# Substitutions in a nanobody against a DUF1902 protein

The target was a DUF1902 domain-containing protein from Desulfobulbales.

Target sequence: MTELLIIKAKEGYYRFTDDGYLPCEMNKGSVFPLEQVDKAKRLCAALQQDGIADAALIKLTIIEEPYVER

Starting nanobody, numbered sequentially along the chain: QWQLVESGGGLVQAGGSLRLSCTASGFTVSRYEVGWYRQTAGNEREWVAFIFPRGTTVYADSVKGRFTISRDNAKNTVYLQMNSLKPEDTAVYYCAASSIANPADDYYWGQGTPVTVSS

Computed backbone of the complex, before any changes:
């Protein structure tokens, strides 16, 4: 079981780049390990201040299991 | 190759002001989140204020309205203006920088500059 943080708003999930951010599908969103929660919180607050008022920090819980073909 | 050098710390009375500086070499401050953590004896570092590449600033609740972070790109320097200082602000202040494009990357840290606020 793997736990990660991602930022989500109405427009989608957020990916951060060298000089900005963009909304995207979940699989392209920037993820943060839990050890980086301070950074994730700061980035979420920065998005809110930039006008994405509904930006929220989301915990992703990923469970792996063997793929079985049918 | 990356360096962050803090300056401006010292002893000040409660209600006073100090301005901290953090000058970077080896990278351009406007391409990273750059800001300040502080640490008191026996405690973990806590973040204080950060400025992002696009200029957005964020503050910890304990310093909102009293501290202002700013950036001078020509000098590759980030400043922390600390006003209305309280004894609780006494700490070693560390400049920190990290990538927003690679969220798992570690922080780069300065050596720290001590600030003491006396009653």
């Amino acid at each position: 079981m793997t736990e990660l943080l991602i930022i989500k708003a109405k427009e989608g999930y957020y990916r951060f780049t060298d000089d900005g951010y963009l909304p995207c599908e979940m699989n392209k969103g920037s993820v943060f390990p839990l050890e980086q929660v301070d950074k994730a919180k700061r980035l979420c607050a920065a998005l809110q201040q930039d006008g994405i008022a509904d930006a929220a920090l989301i915990k992703l819980t990923i469970i792996e299991e063997p793929y079985v073909e049918r | 190759q990356w360096q962050l050098v803090e300056s401006g710390g010292g002893l000040v009375q409660a209600g006073g002001s100090l301005r901290l500086s953090c000058t970077a070499s080896g990278f351009t401050v406007s391409r990273y989140e750059v800001g300040w953590y502080r640490q008191t004896a026996g405690n973990e570092r806590e973040w204080v204020a950060f400025i992002f590449p696009r200029g957005t600033t964020v503050y910890a609740d304990s310093v909102k309205g009293r501290f202002t972070i700013s950036r001078d790109n020509a000098k590759n320097t980030v400043y922390l203006q600390m006003n209305s200082l309280k004894p609780e602000d006494t700490a070693v202040y560390y400049c920190a920088a990290s990538s927003i494009a690679n969220p798992a990357d570690d922080y780069y840290w300065g050596q720290g500059t001590p600030v003491t606020v006396s009653s």

All structures and binding outcomes here were predicted, and none was measured.

## 1. S99Y+P103T

Status of S99Y+P103T: predicted affinity fell far below that of the starting design, which remained the working design. In the binder's CDR3, Ser99 and Pro103 had made backbone hydrogen bonds with target Lys39, and Pro103 had rested against target Phe32. The candidate could not be placed reliably. Added bulk or the loss of proline's rigidity may have disturbed the loop.

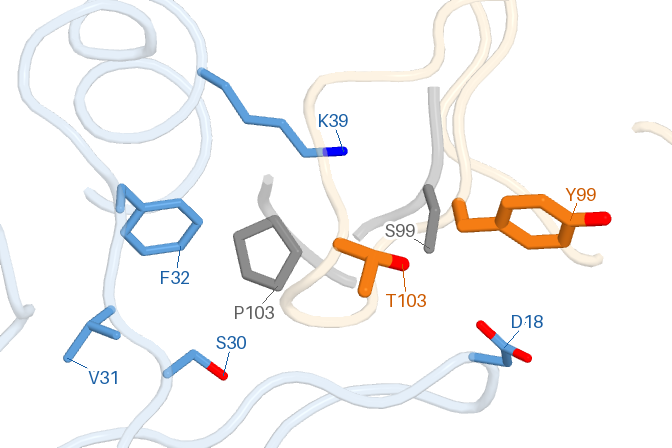
S99Y+P103T near target Phe32 and Lys39, with old side chains gray, new ones orange and target residues blue. These views use one predicted model apiece and draw its polar contacts as dashes; some don't hold up in repeat predictions, and the text doesn't count them.

## 2. I100L+D106T

The I100L+D106T candidate was compared with the working design, predicted to bind worse, and dropped. In CDR3, Ile100 had packed against target Thr17 and Leu43, while Asp106 only grazed target Gln36. No dependable pose emerged to show whether the altered branching or the lost charge mattered.

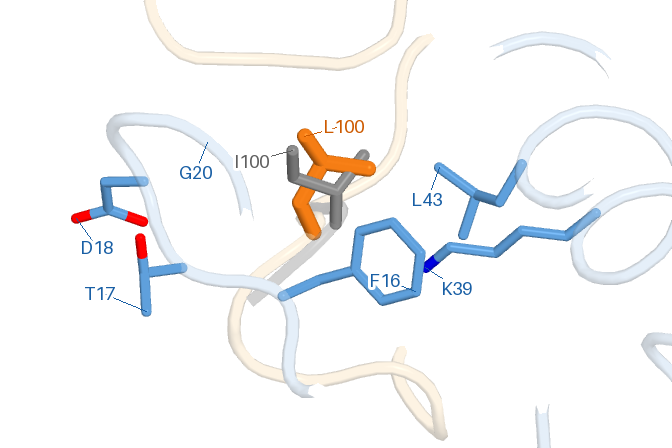
I100L beside target Phe16, Thr17 and Leu43.

## 3. R54S

The effect of R54S on modelled binding was negligible, and it was not kept. Arg54 in CDR2 had lain across target Asp19, Gly20 and Tyr21, whereas serine found no consistent partner. The arginine's contacts therefore seemed to contribute little.

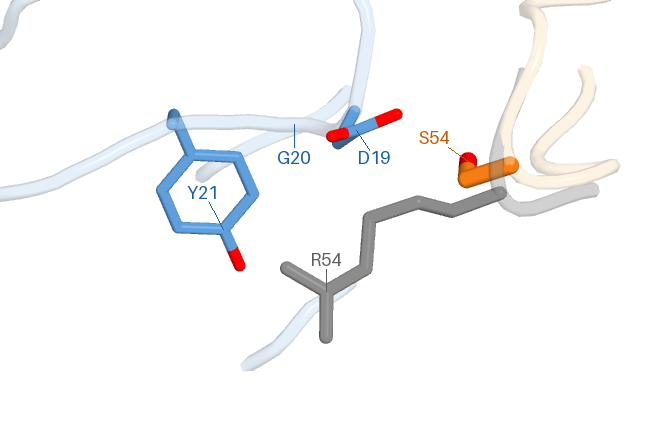
R54S beside target Asp19, Gly20 and Tyr21.

## 4. S98D+I100A

Status of S98D+I100A: computed affinity dropped sharply from the working design, and the pair was discarded. Binder Ser98 had only brushed target Lys39, and the candidate gave no trustworthy pose. Alanine may have been too short to replace Ile100 against target Leu43, although the new charge could also have contributed.

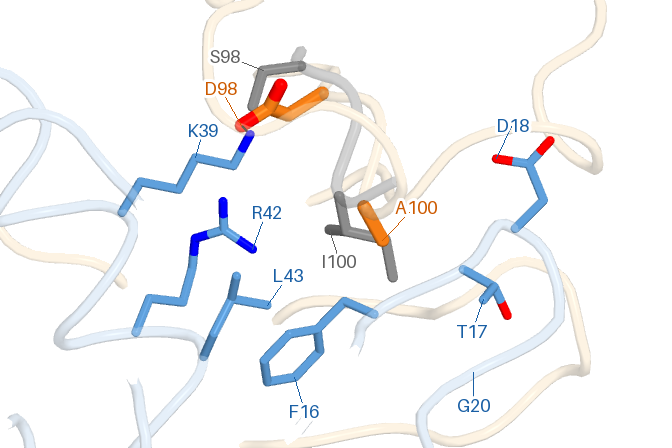
S98D+I100A near target Thr17, Lys39 and Leu43.

## 5. R54Y+A101S

The R54Y+A101S candidate was predicted to bind better and became the working design. Binder Tyr54 lay against target Gly20 and Tyr21. Ser101 kept alanine's contact with target Thr17 and formed a hydrogen bond to target Asp18, where alanine had only packed. Binder Pro103 also gained contact with target Val31. A hydroxyl plausibly suited the carboxylate, and a flat ring the surface at glycine, but neither substitution was tested alone.

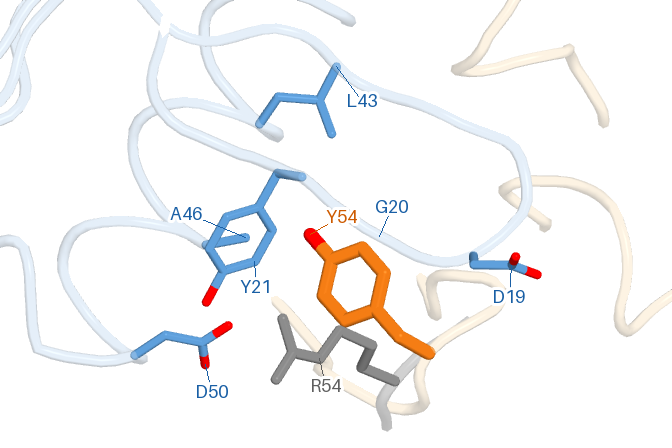
R54Y beside target Asp19, Gly20 and Tyr21.

## 6. E33Y+S98Y

The effect of E33Y+S98Y was a large predicted loss of binding, so the working design stood. Glu33 in CDR1 had formed a salt bridge with target Arg42, which tyrosine could not reproduce. Without a reliable pose, that loss could not be separated from possible crowding by binder Tyr98 near target Lys39.

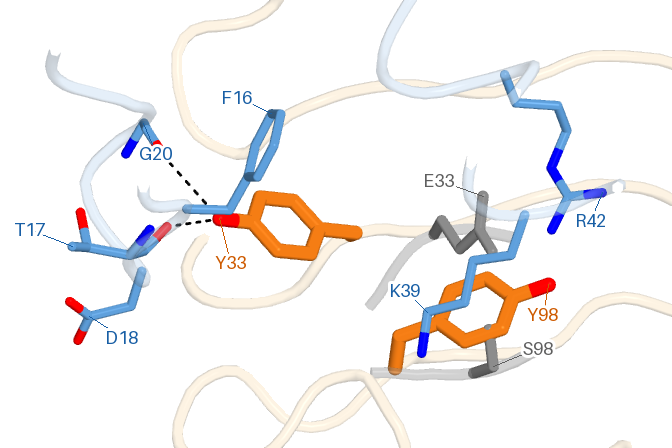
E33Y+S98Y near target Lys39 and Arg42.

## 7. S99R+A104G

Status of S99R+A104G: predicted affinity diminished versus the working design, and the pair was set aside. Binder Arg99 kept the backbone hydrogen bond to target Lys39 and added a salt bridge to target Asp18, while binder Glu33 and Tyr107 gained packing against that lysine. However, Gly104 gave up most of alanine's contact with target Pro33, and binder Pro103 and Asp105 lost their backbone hydrogen bonds to Lys39. The loop's fit apparently mattered more than an extra charge pair.

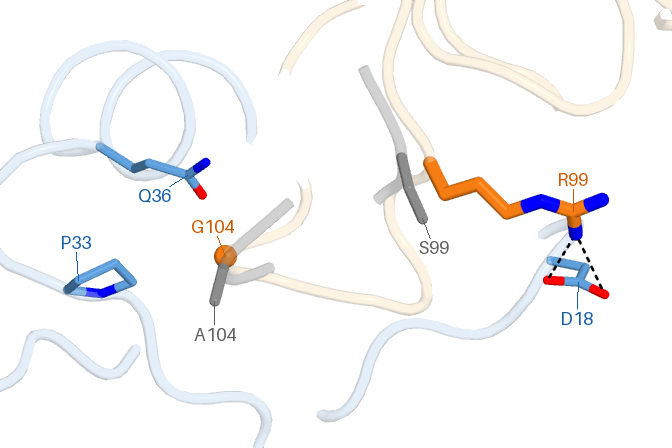
S99R+A104G near target Asp18, Pro33 and Gln36.

## 8. R31I+I100L

Set against the working design, R31I+I100L was predicted to bind more weakly and was not adopted. Isoleucine in CDR1 removed Arg31's salt bridge with target Asp18, while Leu100 still met target Leu43. Binder Pro103 gained a backbone hydrogen bond to target Gln36, but Ser101 lost its packing on target Thr17 and Asp105 its bond to target Lys39. The missing salt bridge was a likely cause, though I100L had also appeared in an earlier unfavorable pair.

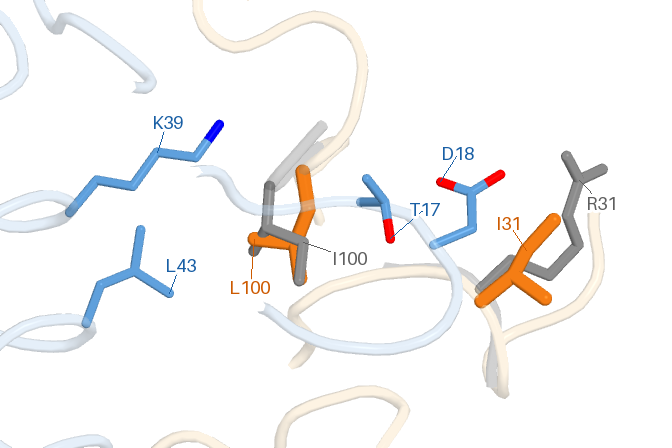
R31I+I100L near target Asp18 and Leu43.

## 9. F50I

The effect of F50I on computed binding was a steep reduction, leaving the working design unchanged. Phe50 in CDR2 had pressed against target Arg42, and the candidate yielded no convincing complex. An aromatic face can interact favorably with arginine's charged group, which may explain why a branched aliphatic side chain could not stand in.

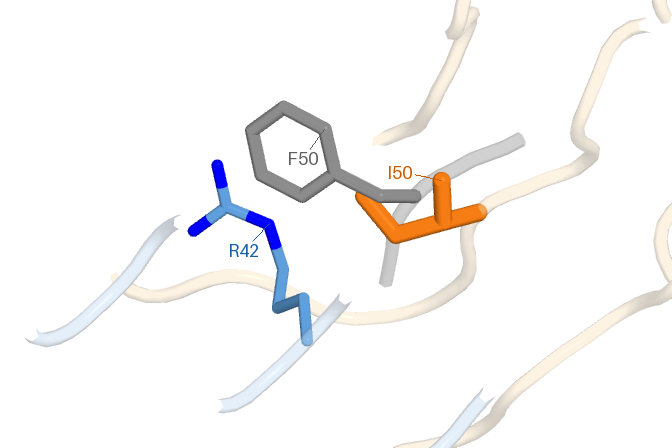
F50I beside target Arg42.

## 10. S98Y+S99Y

Status of S98Y+S99Y: expected affinity was far below the working design's, and both serines were kept. They had sat by target Lys39, and the candidate could not be positioned with confidence. Every candidate with tyrosine at either position had fared much worse, suggesting limited room, although neither tyrosine was tried alone.

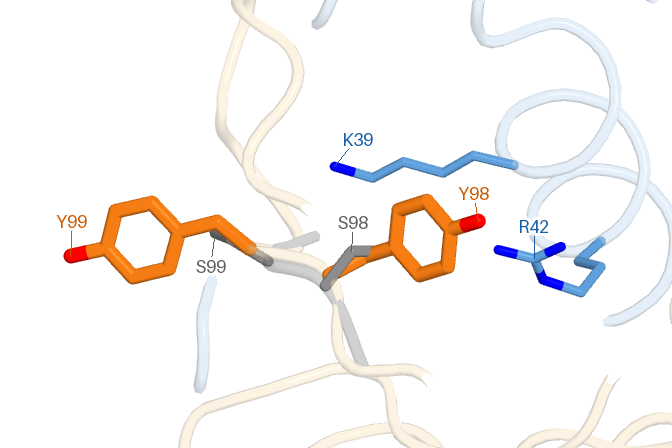
S98Y+S99Y near target Lys39 and Arg42.

## 11. I100V

The I100V candidate was judged about equal to the working design in predicted binding and was not carried forward. Binder Ile100 had packed against target Leu43, whereas valine only skimmed target Phe16, Thr17 and Leu43. The site seemed to tolerate a slightly shorter side chain with the same branching.

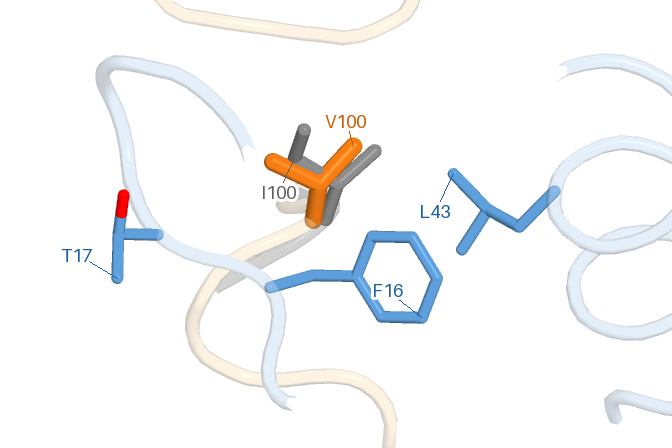
I100V beside target Phe16, Thr17 and Leu43.

## 12. F50E+P103M

The effect of F50E+P103M was much weaker modelled binding, and the working design was retained. The pair removed both the ring facing target Arg42 and the proline lying against target Val31 and Phe32. No reliable pose resulted. Glutamate's opposite charge did not rescue the pair, consistent with a need for the ring, though losing proline may also have hurt.

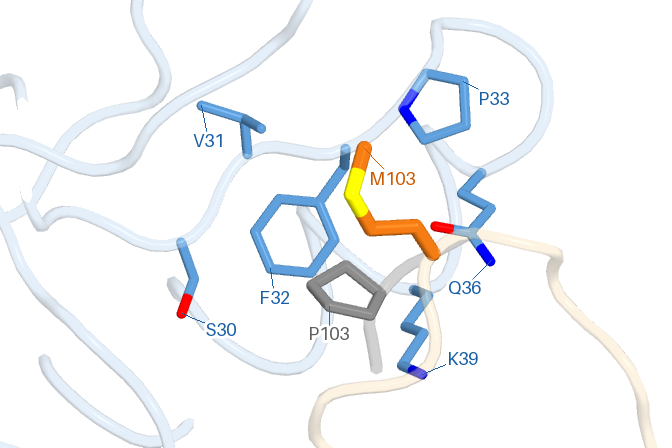
P103M near target Val31, Phe32 and Lys39.

## 13. Y107W

Status of Y107W: predicted affinity was greatly diminished, so the working design kept tyrosine. Tyr107 in CDR3 had hydrogen-bonded to target Arg42 and to the backbone of target Lys39. The candidate had no dependable pose, perhaps because tryptophan lacked the hydroxyl and needed more space.

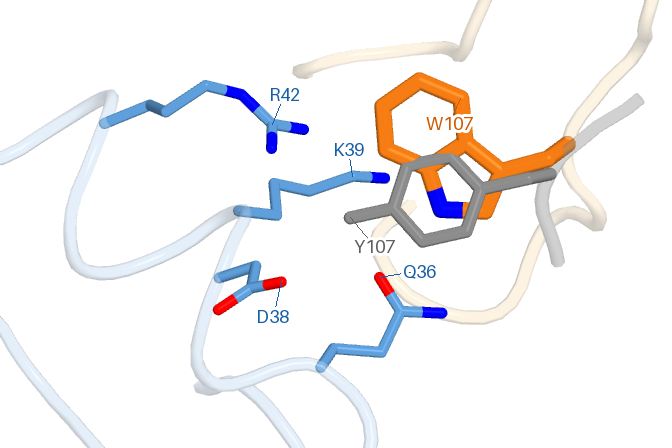
Y107W near target Lys39 and Arg42.

## 14. V58E+I100W

The V58E+I100W candidate was predicted to bind far worse than the working design and was dropped. Val58 in CDR2 had nestled against Arg42, Ala45 and Ala46 on the target helix, and binder Ile100 against target Leu43. Burying a charge or forcing in a large ring could each have been costly, but no credible pose was available to distinguish them.

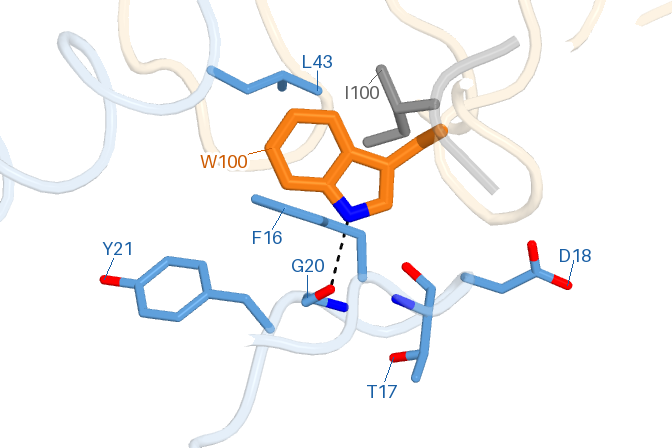
I100W near target Phe16, Tyr21 and Leu43.

## 15. F52M

The effect of F52M on predicted binding was a large improvement, and the candidate became the working design. Met52 in CDR2 touched target Arg42, Leu43 and Ala46, just as phenylalanine had, so the contacts did not explain the gain. Flexible methionine may have fitted the helix surface more closely than a rigid ring.

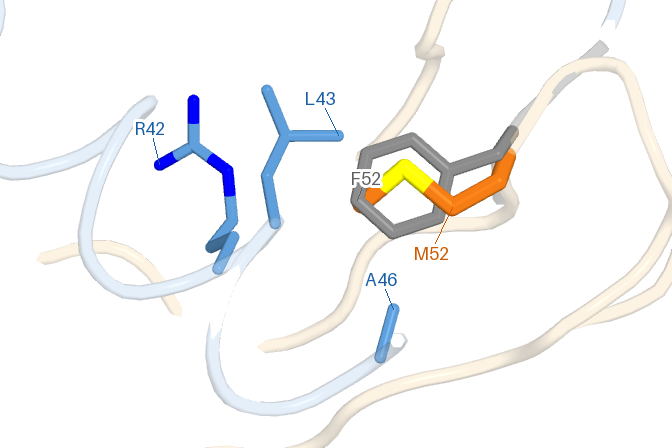
F52M beside target Arg42, Leu43 and Ala46.

## 16. Y107H

Status of Y107H: computed affinity declined from the working design, and the substitution was not kept. Histidine preserved the hydrogen bond to target Arg42 but lost the packing against it and the bond to the target's Lys39 backbone, perhaps for lack of reach. In the binder's framework, Tyr37 lost its bond to target Asp38, and Trp47 its packing on Asp38 and Arg42. New contacts from binder Glu33 to Arg42 and binder Asn102 to Lys39 apparently did not compensate.

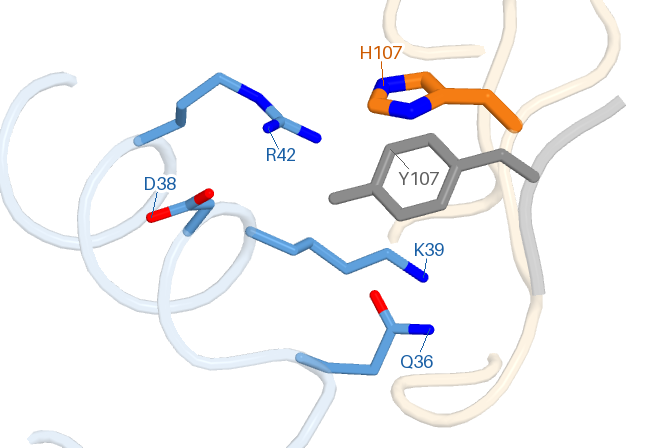
Y107H near target Asp38, Lys39 and Arg42.

## The resulting design and what the target favored

The best design carried R54Y+A101S+F52M. It was predicted to bind far better than the start, with a confidently modelled interface.

Final sequence: QWQLVESGGGLVQAGGSLRLSCTASGFTVSRYEVGWYRQTAGNEREWVAFIMPYGTTVYADSVKGRFTISRDNAKNTVYLQMNSLKPEDTAVYYCAASSISNPADDYYWGQGTPVTVSS

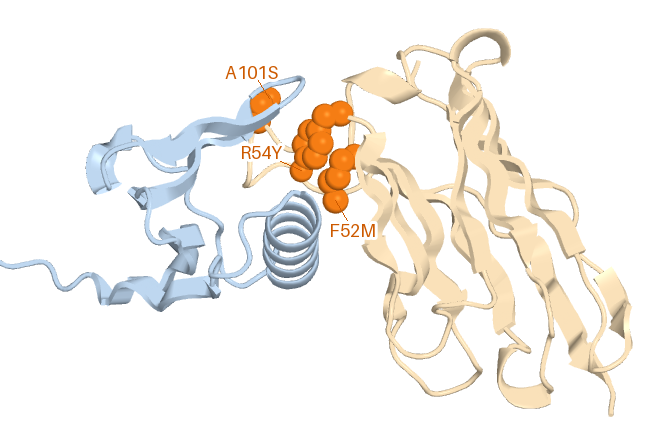
The whole final complex, with the target pale blue, the binder pale orange and the side chains changed by F52M, R54Y and A101S as orange spheres.

The predictions favored a binder that surrounded target Arg42 with an acid at position 33, an aromatic ring at 50, framework Tyr37 and Trp47, and tyrosine at 107. Along the same target helix, they favored moderately sized nonpolar side chains on the binder: methionine over phenylalanine at 52, valine at 58, and isoleucine or valine at 100. Binder Thr56 and Thr57 supplied hydrogen bonds to target Asp50 and Gln49 but were never varied.

The favored CDR3 held target Lys39 through backbone hydrogen bonds from Ser99, Pro103 and Asp105. Target Asp18 was met by binder Arg31 and Ser101, although the serine's benefit could not be separated from that of Tyr54.

The predictions most clearly disfavored isoleucine at binder position 50 and tryptophan or histidine at 107. Paired substitutions also argued, less directly, against removing the salt bridges at 31 and 33, placing bulk at 98 to 100, putting a charge at 58, or replacing Pro103.